# A helical minibinder for a bacterial sigma factor

A phenylalanine on a loop, beside a patch of helices, marked the site studied here. The target was a bacterial sigma-70 family RNA polymerase sigma factor, and the binder was a 67-residue protein with three helices. All structures and outcomes below came from prediction, and none from experiment.

Target sequence: MIHDDESDDSLMEKAAAGNTAAFDRIVRRHQHRLQRFATRMLGGDSARGADVAVGAFLRLWESRGTFRSCGQLGAWLLKSAYRQCLDLLGERIHEPLDADFGTPGESLDARVEKTALAQAVRDAVMELPQSHRAVLVLSVYEGMSYDAIAAALEIPAGTVASRKNHAISILRGRLAAWNDDLLELRQ

Starting binder: SSLGEFLISVKQSKEIDPMTDTPEEIREKLIKIWKKVEGSEEELDEALFLGFAVIRRKRRELLKALQ

Predicted structure:
Amino acid sequence: MIHDDESDDSLMEKAAAGNTAAFDRIVRRHQHRLQRFATRMLGGDSARGADVAVGAFLRLWESRGTFRSCGQLGAWLLKSAYRQCLDLLGERIHEPLDADFGTPGESLDARVEKTALAQAVRDAVMELPQSHRAVLVLSVYEGMSYDAIAAALEIPAGTVASRKNHAISILRGRLAAWNDDLLELRQ
Amino acid sequence: SSLGEFLISVKQSKEIDPMTDTPEEIREKLIKIWKKVEGSEEELDEALFLGFAVIRRKRRELLKALQ
């Protein structure tokens, strides 16, 4: 067996002992999904998406001595990211200095397509209720199973299905002006 | 594989001032930390992007503590 088979639980035991190489593997395994999820929750704001992702990992590191995932580290990280997204979305932040506080370097995942259709979809997703938005992003964009989403968001699997269907219904109404374009993509 | 150690080191750094250092000063200090953890040049841009995220979080925490 190669070390690609090492479980999240095994890596966390090593990280709890101070092994930063094990922590590195956890970060590399999970960070891009966390960044993509948080960025979409936040309307395409990749800088704030990165803030959320690193926050989840640093919280994991600081809690390493008492952490117990039992095979649910991915769900735990997504739950941490989700809660941080909700905090950011609920805050009224006036940060003109932070608008220019980004790195000039580009994240590999930071580039967002800028077509008129893509912008309309992004805006419509941002108008969803936050719980519906999370279900939509994890199911449609991240391709997660309903059971995995239920674990991450701590809701029943049936609720995942109903919220996804409701989110899609809302999006259809919001994107009605784009119906011909959307129908062509489905064909 | 130095990215996790880098993030920990940036969080713990006393040499980066989240409130007063300019973005260019922060970038230079982040590069020094990345070199200390033997990070690859191929990953430098990603590391800097995430390192700034750590600094922005520290800045936000300090601003909240002042309010």

Binder helix 1 lay against target Phe23, Asp24 and Trp61. Helix 3 crossed target Ala50, Asp51 and Val54 and, together with helix 2, met the loop residue Phe101. Each new design was made from, and compared with, the best so far, called the incumbent.

## Helix 3 and the amino terminus

With L7P+E43V+L50I+R60Y, the binder was predicted to rank far below the starting design. Binder Leu7 and Leu50 had rested against target Val54, while Glu43 and Arg60 had formed salt bridges with target Arg28 and Asp51. The variant could not be placed reliably. Proline may have disrupted helix 1, and both charge pairs were removed, but these effects could not be separated.

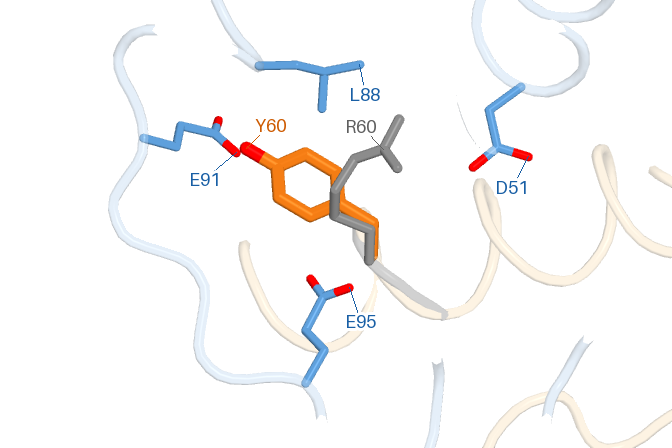
R60Y laid onto the earlier pose near target Asp51, Leu88, Glu91 and Glu95, with the old side chain gray, the new one orange and target residues blue. In every panel, a dashed line is a polar contact in that particular model; the text counts only contacts that most of the models share.

Given S1G, the binder was expected to bind better, and this design became the incumbent. Ser1, in the opening loop, had leaned on target Arg28, whereas glycine only grazed Asp24 and Arg28. Reduced contact did not explain the gain, although a more flexible terminus may have settled more easily.

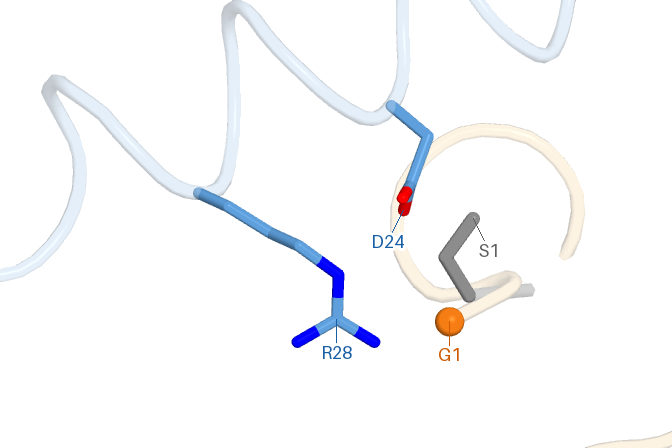
S1G beside target Asp24 and Arg28.

For K36E+R57I, the prediction was improved binding, and both mutations were carried forward. Position 36, in helix 2, made no lasting contact before or after. Arg57, in helix 3, had lain along target Asp51 and Gly55, hydrogen-bonding to Gln84 and the Asp51 backbone. Isoleucine instead nestled against Asp51 and Val54, while binder Leu7 and Val54 lost contact with target Val54. A compact nonpolar group plausibly suited this surface, but neither mutation was tested alone.

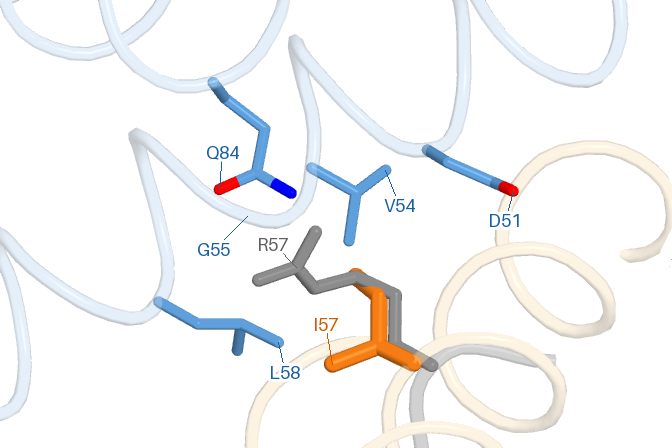
R57I among target Asp51, Val54, Gly55, Leu58 and Gln84.

## Around target Val54

With L50I, the binder likely ranked below the incumbent. Both side chains at this helix 3 position touched target Val54, and binder Leu7 even gained contact with target Val27 and Val54. The contacts therefore offered no explanation. Isoleucine branches nearer the backbone and may have fitted the helix less comfortably.

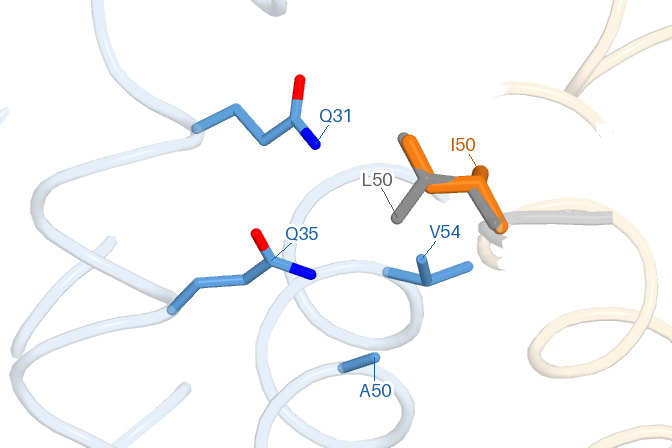
L50I near target Gln31, Gln35, Ala50 and Val54.

When given S9R+M19L+V54A+K58M, the binder was predicted to bind worse. Binder positions 9, 19 and 58 had no persistent target contact in either form. In helix 3, binder Val54 had pressed against target Leu58, while alanine only brushed target Val54 and Leu58. This was the visible loss, but it did not establish which mutation was responsible.

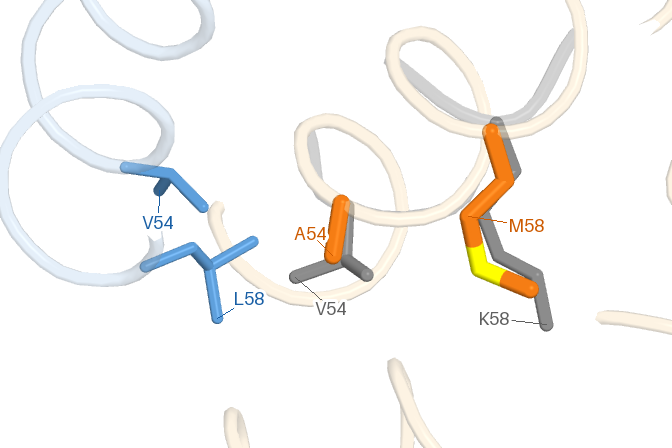
V54A and K58M with target Val54 and Leu58.

## Helix 1 and the ends of helix 3

The mutations I8V+E43R+E46N+R60P greatly weakened computed binding. Valine preserved the contacts of Ile8, in helix 1, with target Phe23 and Trp61. In helix 3, however, Arg43 put a positive charge beside target Arg28, replacing a salt bridge, and the shorter Asn46 lost the hydrogen bond to target Gln31. Pro60 gave up salt bridges, by then made with target Glu95 and Asp98, and binder Phe49 left target Ser46. Charge repulsion and a proline within the helix were both plausible causes.

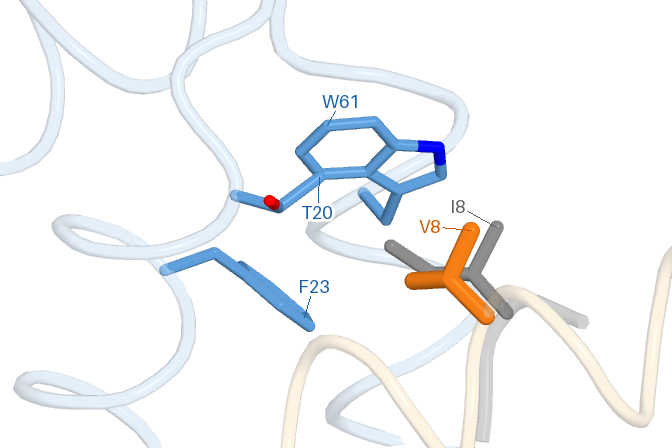
I8V with target Thr20, Phe23 and Trp61.

With L3A, the binder was predicted to fall far below the incumbent. Leu3, at the start of helix 1, had covered target Val27 and made a backbone hydrogen bond to Asp24. Alanine merely skimmed Asp24 and Arg28, although binder Leu7 regained target Val54. This single mutation suggested that a large nonpolar side chain helped seat the helix.

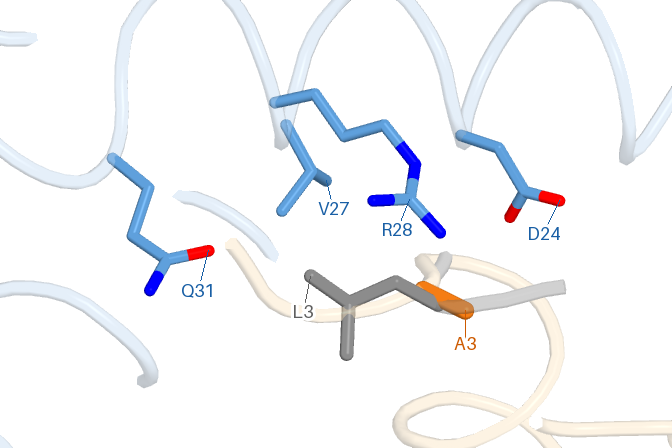
L3A near target Asp24, Val27, Arg28 and Gln31.

Given A53V+R60A, the binder was expected to bind far worse. Ala53, in helix 3, had fitted against target Ala50, Asp51 and Val54, and Arg60 had paired with Glu95 and Asp98. The variant adopted a different pose, with Val53 loosely near target Val121, Leu136, Val140 and Leu171, and Ala60 near Ile168 and Arg172. Valine may have been too bulky for the original site, though losing the arginine could also have mattered.

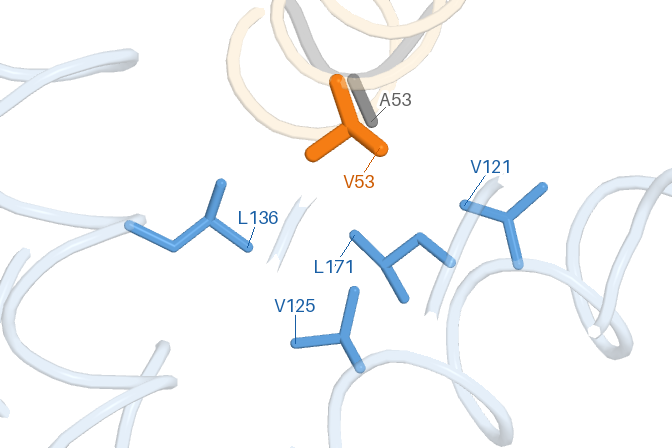
A53V, with the old binder laid onto the new pose, near target Val121, Val125, Leu136 and Leu171.

For E43D+L50K, the prediction was weaker binding. The shorter Asp43 kept its charge but lost the salt bridge to target Arg28. Lys50 still touched target Val54, which binder Leu7 also regained, and added hydrogen bonds to Gln31 and Gln35. Binder Glu46, meanwhile, lost its bond to Gln31. The new polar contacts apparently did not repay what was given up.

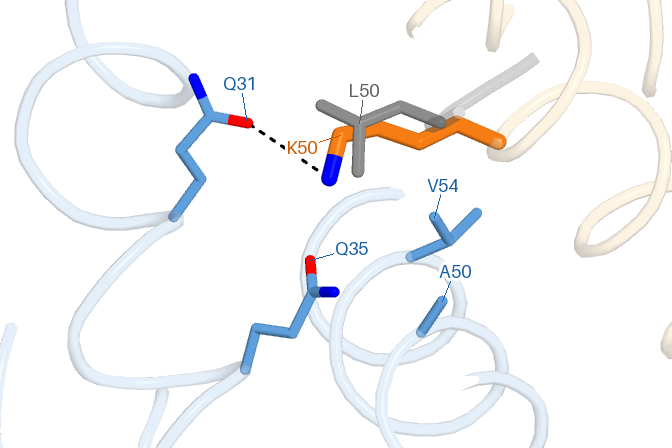
L50K among target Gln31, Gln35, Ala50 and Val54.

## The Phe101 loop and the charged contacts

With R59K+L66M, the binder likely ranked above the incumbent and took its place. Arg59, late in helix 3, had lain against target Phe101, which lysine scarcely reached. Position 66 made no sustained contact as leucine or methionine. The contacts did not account for the improvement.

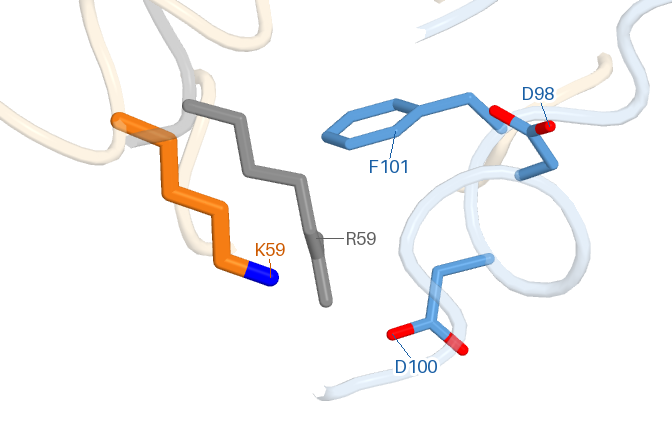
R59K near target Asp98, Asp100 and Phe101.

When given the reversion K59R, the binder was predicted to bind about the same, so the incumbent kept its lysine. Arginine recovered the contact with target Phe101, while binder Pro23 lost its own. Either basic residue seemed acceptable, which pointed tentatively to Met66 as the source of the preceding gain.

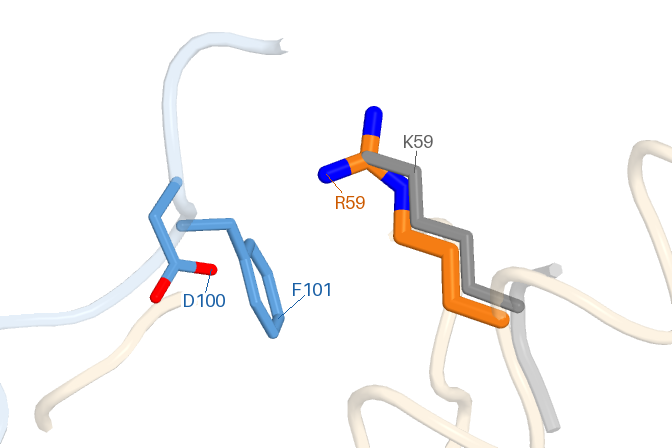
K59R beside target Asp100 and Phe101.

The mutation E43K weakened computed binding. Binder Glu43 had paired with target Arg28, whereas lysine found no regular partner. Together with the aspartate design, this suggested that both the negative charge and the reach of glutamate were useful.

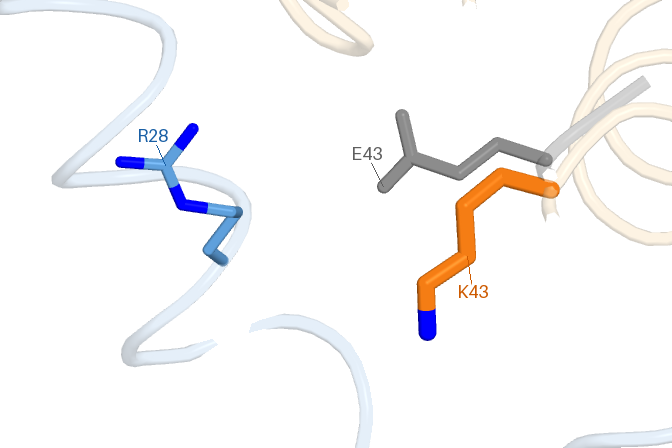
E43K with target Arg28.

With E43W+L50H+R56V+I57K, the binder was predicted to rank far below the incumbent. Binder Glu43 had bridged to target Arg28, and Leu50 and Ile57 had met target Val54. Arg56 had paired with target Asp51, lain against Phe101 and hydrogen-bonded to the Ala47 backbone. No dependable pose emerged, perhaps because helix 3 lost charge pairing and nonpolar contact together.

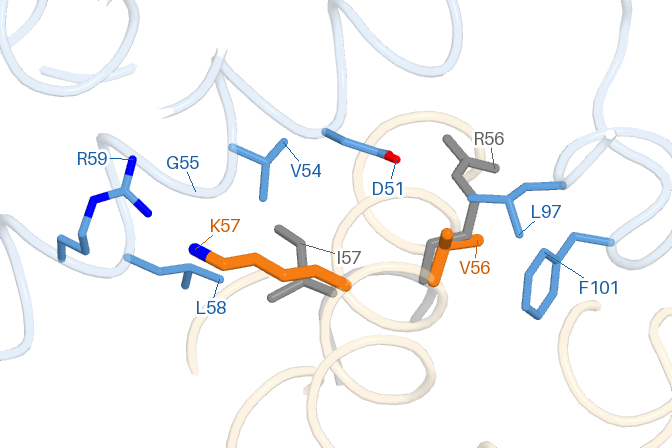
R56V and I57K laid onto the earlier pose near target Asp51, Val54, Gly55, Leu58, Arg59, Leu97 and Phe101.

## The edge at Asp24

Given S2G+V54A+K59R+L62K, the binder was expected to bind better, and this design became the incumbent. Ser2, in the opening loop, had hovered near target Asp24 and Arg28, whereas Gly2 made a backbone hydrogen bond to Asp24. Binder Glu5 gained such a bond too, despite the nearby like charge, while Leu3 lost its own and Leu7 returned to target Val54.

In helix 3, Ala54 gave up target Leu58, Arg59 lost the faint lysine contact with Phe101, and position 62 remained uninvolved. The rearranged terminus was a plausible, unisolated source of the gain. V54A had now appeared in designs with opposite outcomes, so that valine seemed dispensable.

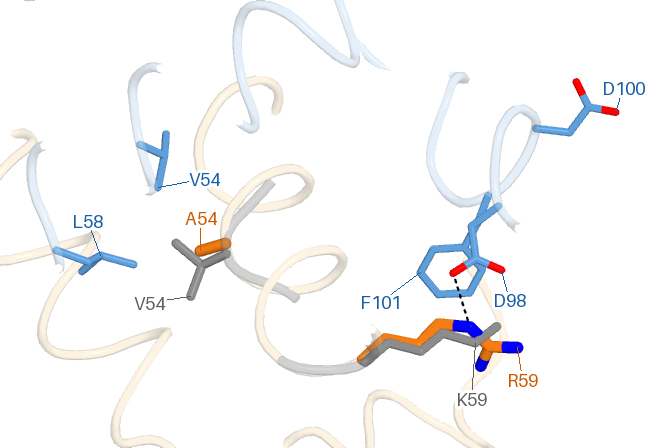
K59R and V54A with target Val54, Leu58, Asp98, Asp100 and Phe101.

For E43F+E46I, the prediction was much weaker binding. Binder Glu43 had no stable contact in this incumbent, and Glu46 hydrogen-bonded to target Gln31. Phe43 leaned on target Asp24 and Arg28, Ile46 met Arg28, and the pose shifted. Binder Leu3 gained contacts with Asp24 and Val27, but Gly2 and Gly4 lost their bonds to Asp24, and Glu5 left Thr20. Nonpolar bulk probably suited this polar edge poorly.

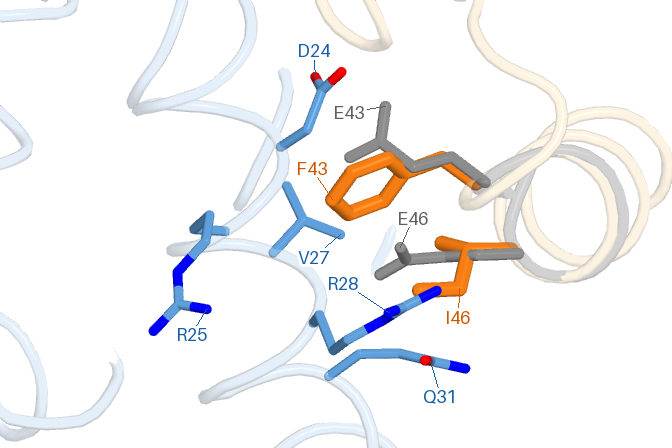
E46I and E43F, with the old binder laid onto the new pose, near target Asp24, Arg25, Val27, Arg28 and Gln31.

## The whole interface

The best design carried S1G+S2G+K36E+V54A+R57I+L62K+L66M, with Arg59 restored. It was predicted to bind far better than the starting design, through a confidently modelled interface.

Final binder: GGLGEFLISVKQSKEIDPMTDTPEEIREKLIKIWKEVEGSEEELDEALFLGFAAIRIKRREKLKAMQ

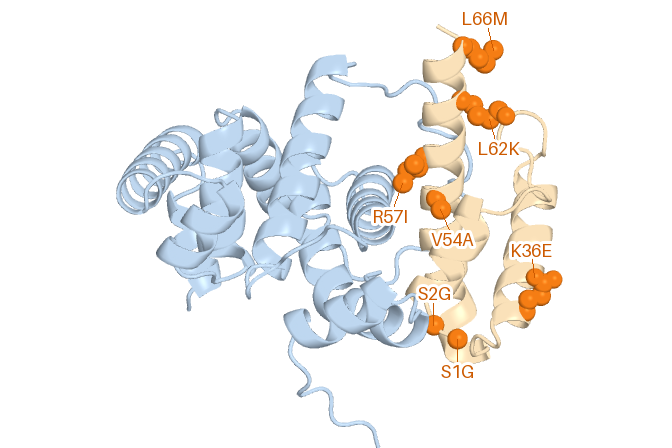
The final complex, with the target pale blue, the binder pale orange and side chains that differ from the start as orange spheres.

The predictions favored a nonpolar center on the binder: Leu7, Leu50 and Ile57 against target Val54, with a small Ala53 between them. Binder Ile8 met target Phe23 and Trp61, Phe49 covered Ala50, and Ile26 and Ile55 met Phe101, although none of these was tested alone. Arg56 and Arg60 supplied positive charge at target Asp51, and Glu46 supplied a hydrogen bond to Gln31. A glycine-rich terminus presented its backbone to target Asp24.

They also favored keeping Leu3 and Glu43, even though neither held a steady contact in the final model. They argued against shrinking position 3, replacing Leu50 even with isoleucine, or placing positive charge near target Arg28. Less certainly, because the evidence came from combined mutations, they disfavored helical prolines, extra bulk at position 53, loss of Arg56 or Arg60, and nonpolar residues at positions 43 and 46.